Changing an antibody Fv against a Dyella DUF2281 domain-containing protein

The target, a DUF2281 domain-containing protein from Dyella: MDQDALYTKAVRLREILNDLSPSSEAAQTLLAAIGPLLERAISREVSAPLERHMPGGHMVWVEESLRDFPELEEAYAQFQNEILGGR

The starting Fv: VH: EVQLVQSGAEVKKPGESLRISCKGSGYTFTNYLIEWVRQMPGKGLEWMGDIDIRFDNTNYSPSFQGHVTISADKSISTAYLQWSSLKASDTAMYYCARSQEFPQYPMDYWGQGTLVTVSS VL: DIVMTQTPLSLPVTPGEPASISCKSSQSLLFEEDNLIYLTWYLQKPGQSPQLLIYWASKRASGVPDRFSGSGSGTDFTLKISRVEAEDVGVYYCQNLLQIPPTFGQGTKLEIK

Here is the predicted structure of the unmutated complex.
């Protein structure tokens, strides 16, 4: 897990979620679910890869309303891969 | 229409190598995982492992770790299951299936299966 | 590994009657962070590939008739068919999707008497 990459990917995902939240209840819900983890990553407070899946994954991968946003899908996948240590 | 089309049936001898394939179409191949599942004759389903196509990350069941290799070629939307040395106990039907991020997501589309027969 | 145990292993039924299949996990399949239960059901009809029926313990996959329902708590799960039809014949599998390896139950073969 690369701390600089994790920071960059966390900032990017937070930007996208903030941009979508005014017009998407699903984005608001996802941001509430993973926001604390994003802030930990941005503050460089995630010291080891997560042992389990990220909260809110079902919002991005299964619920179709968020799959209409390819930039969100990509940013989420990038952050998830980094914080799980490429697992 | 989402489809997973697997390579044809194989008849092999113990000690031979084999690579079987699973080609995805009708969706963005790199956005999904490909799962491999074994079904021995008359038996249930066994998870073998998977590959995250986007990142080329693999996970293996402990029962299959070191015995098979899972890989993919995203330029042709194809995943592979490979043995370097087959055993008679590898005689089974092998399925590929699509899933989203593991472990939270179901295998929503399955290939037709590839029957592998290994006998002396 | 999470062990998935199905009962019965064989289930003969009369068409039009209900059927019930049990699946038990060796540990809870509840993921507390999203409050979802990562238990999945598949049907493998004779000579066919498995097909997804139910995920998150109770959510029907697209195209699955409403005579199929899933329920359960953290370790005890049930698949019910309210009125069995001839096309429902096959082997039903539950699967853990909470952790690697995503283990399957042994299967329950549903047959028409």
């Amino acid at each position: 897990m690369d701390q600089d990459a994790l920071y960059t990917k966390a900032v990017r995902l937070r930007e996208i979620l903030n941009d979508l939240s005014p017009s998407s209840e699903a984005a608001q819900t996802l941001l509430a679910a993973i926001g604390p983890l994003l802030e930990r990553a941005i503050s460089r407070e995630v010291s080891a890869p997560l042992e389990r899946h990220m909260p809110g994954g079902h919002m991005v991968w299964v619920e179709e309303s968020l799959r209409d946003f390819p930039e969100l899908e990509e940013a989420y996948a990038q952050f998830q891969n980094e914080i799980l240590g490429g697992r | 229409e989402v489809q997973l089309v697997q390579s044809g049936a194989e008849v092999k001898k113990p000690g031979e190598s084999l690579r079987i394939s699973c080609k995805g179409s009708g969706y963005t191949f790199t956005n999904y995982l490909i799962e491999w599942v074994r079904q021995m004759p008359g038996k249930g389903l066994e998870w073998m492992g998977d590959i995250d196509i986007r990142f080329d990350n693999t996970n293996y069941s402990p029962s299959f770790q070191g015995h098979v290799t899972i890989s993919a070629d995203k330029s042709i939307s194809t995943a592979y299951l490979q043995w370097s040395s087959l055993k008679a106990s590898d005689t089974a039907m092998y399925y590929c299936a699509r899933s989203q991020e593991f472990p939270q997501y179901p295998m929503d589309y399955w290939g037709q299966g590839t029957l592998v027969t290994v006998s002396s | 590994d999470i062990v998935m145990t199905q009962t019965p292993l064989s289930l003969p039924v009369t068409p039009g009657e209900p059927a019930s299949i049990s699946c038990k996990s060796s540990q809870s399949l509840l993921f507390e962070e999203d409050n979802l239960i990562y238990l999945t059901w598949y049907l493998q009809k004779p000579g066919q590939s498995p097909q997804l029926l139910i995920y998150w313990a109770s959510k029907r996959a697209s195209g699955v008739p409403d005579r199929f329902s899933g329920s359960g708590s953290g370790t005890d799960f049930t698949l019910k068919i309210s009125r069995v039809e001839a096309e429902d014949v096959g082997v039903y599998y539950c699967q853990n999707l909470l952790q690697i390896p995503p283990t399957f139950g042994q299967g329950t073969k549903l047959e028409i008497k």

Numbering runs sequentially along each chain rather than by an antibody scheme. Antibody residues are marked VH or VL, and the rest are the target's. All structures and outcomes here are computed, not measured.

The site spans a target loop around Arg52 and His53, a helical patch with His58, Trp61 and Val62, and a helical face including Glu74, Ala77 and Asn81. At the start, VL CDR1 covers the loop, VH CDR3 and VL share the patch, and VH CDR2 meets the face.

1. Would the VH N31H + VH F55A candidate bind less well than the starting design? Result: yes, it is predicted to bind far less well. VH Asn31, in CDR1, only grazes Glu73, whereas VH Phe55, in CDR2, lies against Ala77, Gln78 and Asn81. The candidate cannot be placed reliably. Losing the ring is a plausible cause, but the two changes are not separated.

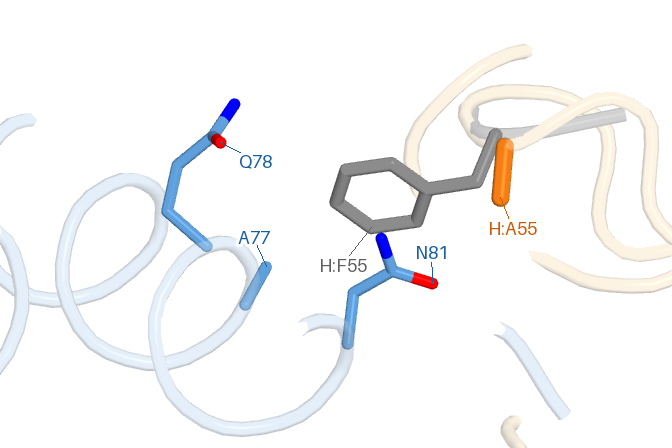
VH F55A overlaid on the earlier pose near target Ala77, Gln78 and Asn81, with the old side chain gray, the new one orange and the target's residues blue. Here and below, any dashes link polar atoms that lie close in one sampled model; a bond that most other predictions lack is treated as absent in the text.

2. Does VH N31T + VL D34L weaken binding? Result: yes, severely, in the prediction. VH Asn31 brushes Glu73, and VL Asp34, in CDR1, brushes His53 and His58. No dependable pose emerges afterward, and such light contacts do not explain why.

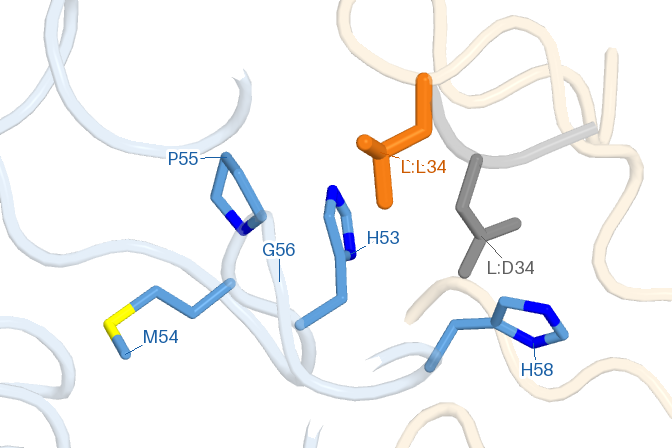
VL D34L beside target His53, Pro55 and His58.

3. Is VH F55Y + VL L98F enhancing, neutral or detrimental for affinity? Result: predicted to be strongly detrimental. Tyrosine adds a hydroxyl to the ring on Ala77, Gln78 and Asn81, while phenylalanine enlarges a VL CDR3 residue that skims Arg52 and His53. Either might crowd the interface, but the new pose is too uncertain to tell.

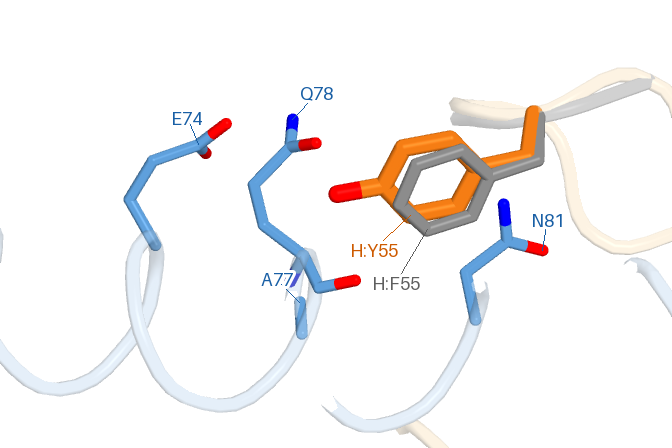
VH F55Y overlaid on the earlier pose, with target Glu74, Ala77, Gln78 and Asn81.

4. Does VH F55H + VL L36N help or hurt? Result: it hurts predicted binding badly. VH Phe55 on the helical face and VL Leu36, in CDR1 against His58, both become more polar, and no convincing complex forms. One or both spots may need a hydrophobic side chain.

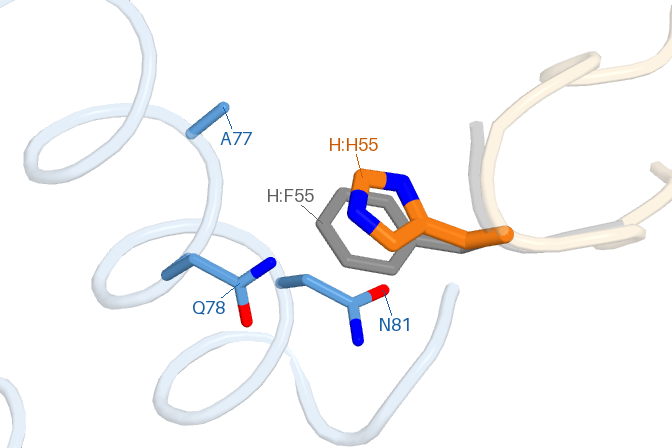
VH F55H overlaid on the earlier pose, with target Ala77, Gln78 and Asn81.

5. Is binding increased, decreased or unchanged by VH R54L? Result: predicted binding is greatly decreased. VH Arg54, in CDR2, forms a salt bridge with Glu74 and rests on Ala77. With leucine, the Fv finds no reliable position. Leucine can pack but cannot pair with an acid, which suggests the charge matters.

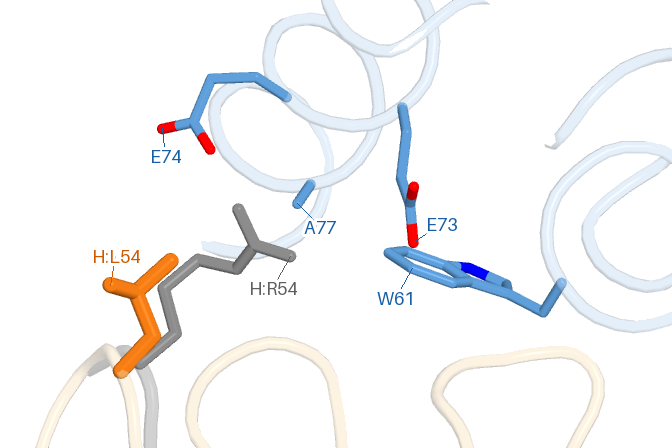
VH R54L overlaid on the earlier pose, near target Glu74 and Ala77.

6. Would VL Q99E bind less well than the current lead, still the starting design? Result: no, it is predicted to bind better. VL Gln99, in CDR3, has no lasting partner, but glutamate forms a salt bridge with Arg52, the likely source of the gain. VL Leu98 also settles against Arg52, and VL Tyr55 against Val62. This candidate becomes the current lead.

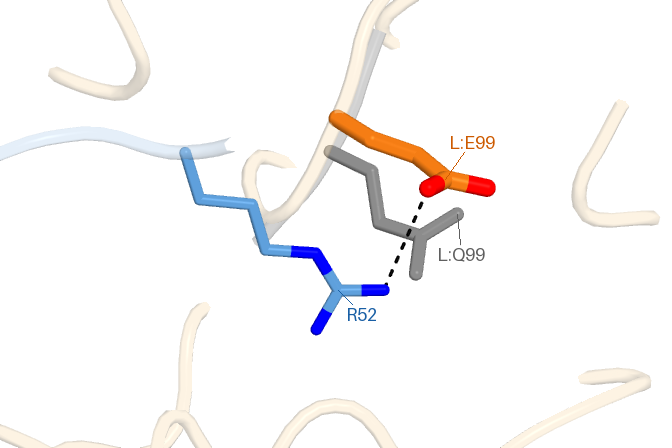
VL Q99E beside target Arg52.

7. Does VH N31I + VL F31H weaken binding? Result: yes, computed binding falls far below the current lead's. VH Asn31 only skirts Trp61 and Glu73, while VL Phe31, in CDR1, presses on Arg52 and His53. The new complex is too uncertain to read, though a smaller, more polar ring may cover that loop poorly.

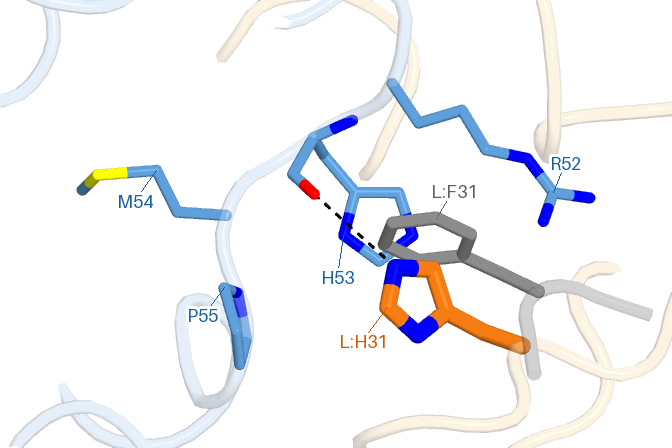
VL F31H with target Arg52, His53, Met54 and Pro55.

8. Is VH N31L enhancing, neutral or detrimental? Result: detrimental to predicted affinity. Leucine grazes Trp61 and Glu73 just as asparagine does, so the greasier side chain gains no evident packing. Elsewhere, VL Tyr38 loses its hydrogen bond to His53 and VL Tyr55 leaves Val62. The local contacts do not explain the decline.

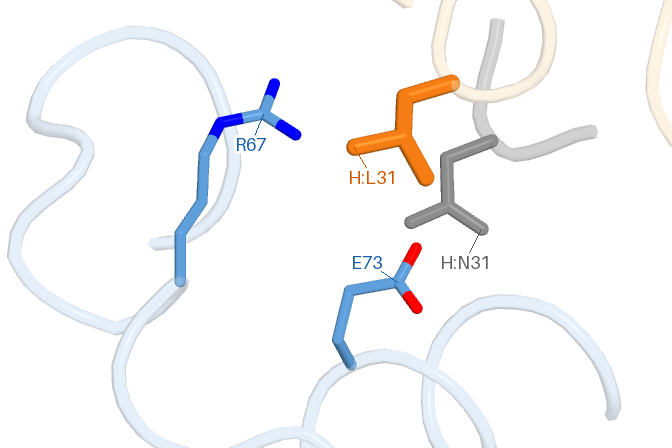
VH N31L near target Arg67 and Glu73.

9. Does VH N57Y help or hurt? Result: it hurts modelled binding greatly. VH Asn57, in CDR2, hydrogen-bonds to Asn81 and the Gly86 backbone. Tyrosine yields no trustworthy pose, perhaps because its long ring cannot reproduce the compact amide's bonds.

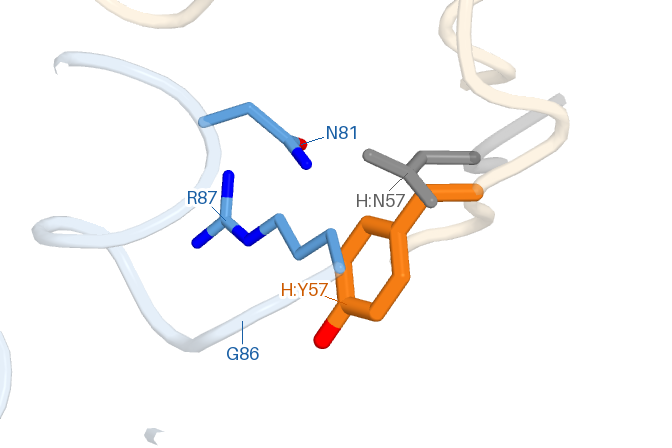
VH N57Y with target Asn81, Gly86 and Arg87.

10. Is binding increased, decreased or unchanged by VH Q100H + VL Y38F? Result: increased, in the prediction. In CDR3, VH His100 stays against Trp61 but gives up glutamine's hydrogen bonds to the Trp61 backbone and Arg67. In CDR1, VL Phe38 loses tyrosine's hydrogen bond and packing with His53. New hydrogen bonds join VH Asn31 to Glu73 and the VH Glu101 backbone to Gln80, and VL Phe31 shifts from Arg52 to Met54, while other VL contacts with Arg52 and Val62 lapse. The benefit may be indirect, and neither change can claim it alone. Both join the current lead.

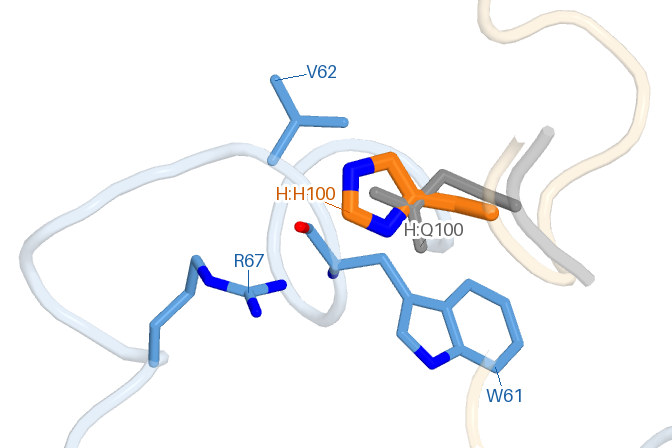
VH Q100H with target Trp61, Val62 and Arg67.

11. Would VH Y105F + VL Y55R bind less well than the current lead? Result: yes, far less well by prediction. In CDR3, VH Phe105 keeps tyrosine's contact with Val62 and adds His58. The framework residue VL Tyr55 has no stable contact, and arginine there hardly reaches Val62. The VH Glu101 bond to Gln80 disappears, as does VL Ile100 packing against Arg52. A charge beside hydrophobic Val62 may be unwelcome, but neither change is isolated.

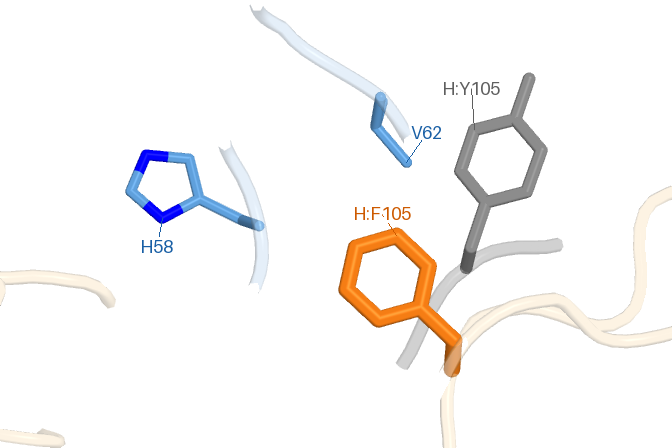
VH Y105F with target His58 and Val62.

12. Does VH M107F weaken binding? Result: yes, predicted binding drops sharply. Neither side chain at this CDR3 position steadily touches the target, yet VH Glu101 loses its bond to Gln80 and VL Ile100 slips off Arg52. The rigid ring may disturb the loop's support.

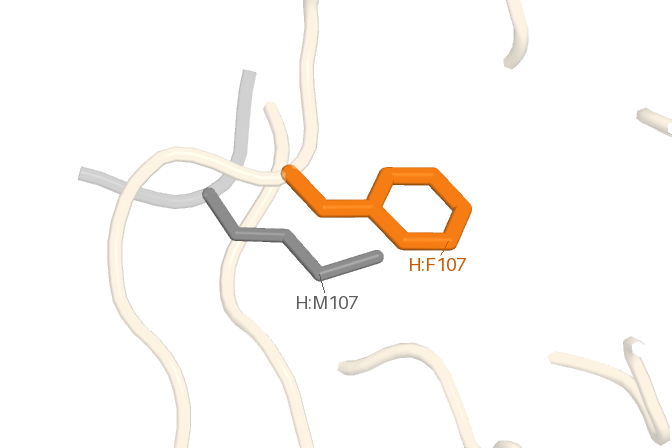
VH M107F, with no target residue close enough to draw.

13. Is VL F31L enhancing, neutral or detrimental? Result: strongly detrimental to computed affinity. Phenylalanine lies against His53 and Met54, whereas leucine merely brushes Arg52 and His53, and VL Ile100 loses its packing with Arg52. This target loop seems to need a broad ring, beyond hydrophobicity alone.

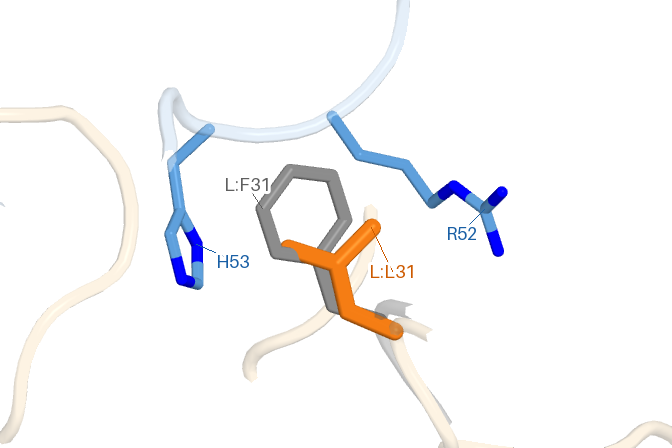
VL F31L near target Arg52 and His53, with the old binder overlaid on the new pose.

14. Does VH P103G + VH P106G help or hurt? Result: it helps predicted binding. VH Pro103 rests on His53, while its replacement only skims Arg52 and His53. VH position 106 has no steady contact either way. Their CDR3 neighbors gain, with VH Phe102 reaching Leu84 and VH Gln104 meeting Trp61 and Val62, although the hydrogen bonds to Glu73 and Gln80 and VH Arg54 packing against Ala77 are lost. Trading rigid prolines for glycines may let the loop fit the helices better. The pair is carried forward in the current lead.

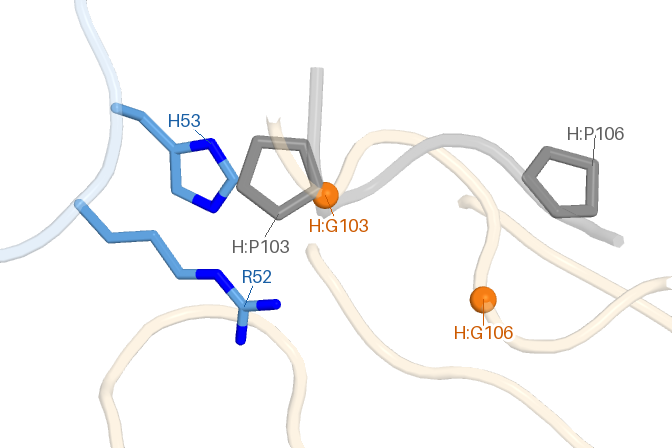
VH P103G + VH P106G with target Arg52 and His53.

15. Is binding increased, decreased or unchanged by VH F55H + VH N57W? Result: predicted to be decreased. VH Trp57 takes over the Ala77, Gln78 and Asn81 surface from VH Phe55, without asparagine's hydrogen bonds. VH His55 hydrogen-bonds to Glu74, which loses its salt bridge with VH Arg54. New VH CDR3 contacts with Trp61 and His53 apparently fail to compensate.

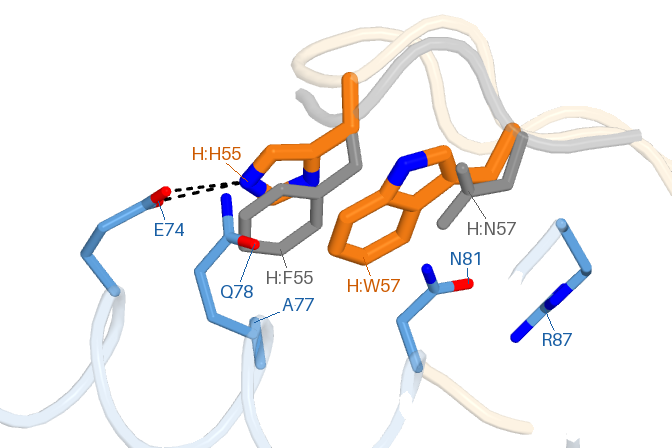
VH F55H + VH N57W near target Glu74, Ala77, Gln78 and Asn81, with the old binder overlaid on the new pose.

16. Would VH M107F, now in the glycine-bearing loop, bind less well than the current lead? Result: yes, it is expected to bind far less well. The position again makes no steady target contact. VH Arg54 regains Ala77, but VH Phe102 leaves Trp61 and VL Glu99 leaves Glu51. A penalty in both loop backgrounds suggests a structural role for methionine.

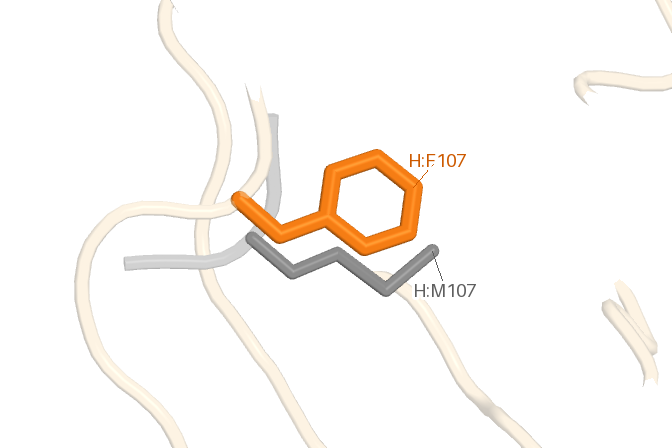
VH M107F, with no target residue within drawing range.

17. Does VH F55L weaken binding? Result: yes, by a large predicted margin. Leucine keeps Ala77 and Asn81 but misses Gln78. VH Asn57 lets go of Gly86, and the VL Leu97 backbone loses its bond to Arg52, though VH CDR3 gains contacts with Trp61 and His58. The full ring probably both covers the helix and positions its neighbor.

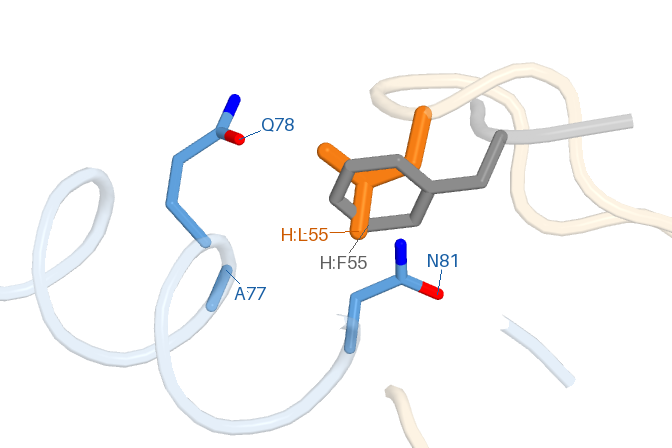
VH F55L with target Ala77, Gln78 and Asn81.

The best design is candidate 14, carrying VH Q100H + VH P103G + VH P106G + VL Y38F + VL Q99E. It is predicted to bind far better than the start, with a confidently modelled interface.

Its sequence: VH: EVQLVQSGAEVKKPGESLRISCKGSGYTFTNYLIEWVRQMPGKGLEWMGDIDIRFDNTNYSPSFQGHVTISADKSISTAYLQWSSLKASDTAMYYCARSHEFGQYGMDYWGQGTLVTVSS VL: DIVMTQTPLSLPVTPGEPASISCKSSQSLLFEEDNLIFLTWYLQKPGQSPQLLIYWASKRASGVPDRFSGSGSGTDFTLKISRVEAEDVGVYYCQNLLEIPPTFGQGTKLEIK

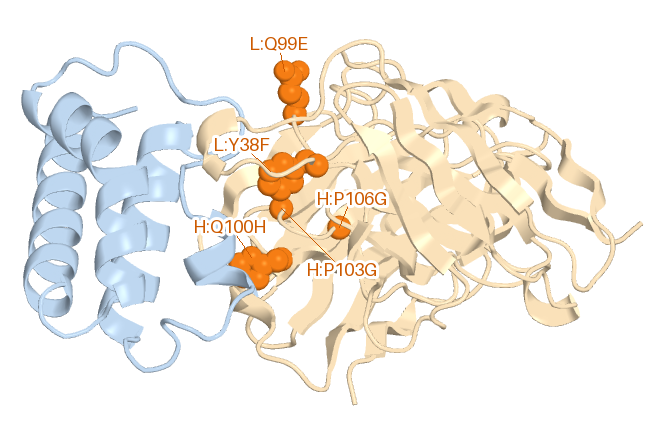
The final complex, with the target pale blue, the binder pale orange and the side chains that differ from the start as orange spheres.

What does this target want? On the helical face, the predictions favor a positive VH Arg54 opposite Glu74, an aromatic VH Phe55 across Ala77, Gln78 and Asn81, and a small amide, VH Asn57, bonding to Asn81 and Gly86. Around His58, Trp61 and Val62 they favor mostly ring packing, from VH His100, VH Phe102, VH Tyr105 and VL Trp56, with glycines at VH 103 and 106, tested only as a pair.

At the target loop, they favor the VL Phe31 ring and an acid at VL 99. That glutamate first pairs with Arg52 but ends up near the like-charged Glu51, so its final role is less clear. The VL CDR3 backbone adds hydrogen bonds to this loop.

The predictions argue against removing the VH Arg54 charge, shrinking VH Phe55 or VL Phe31, and putting a large ring at VH 57. They also disfavor leucine at VH 31 and phenylalanine at VH 107, where changes prove costly despite little direct contact with the target.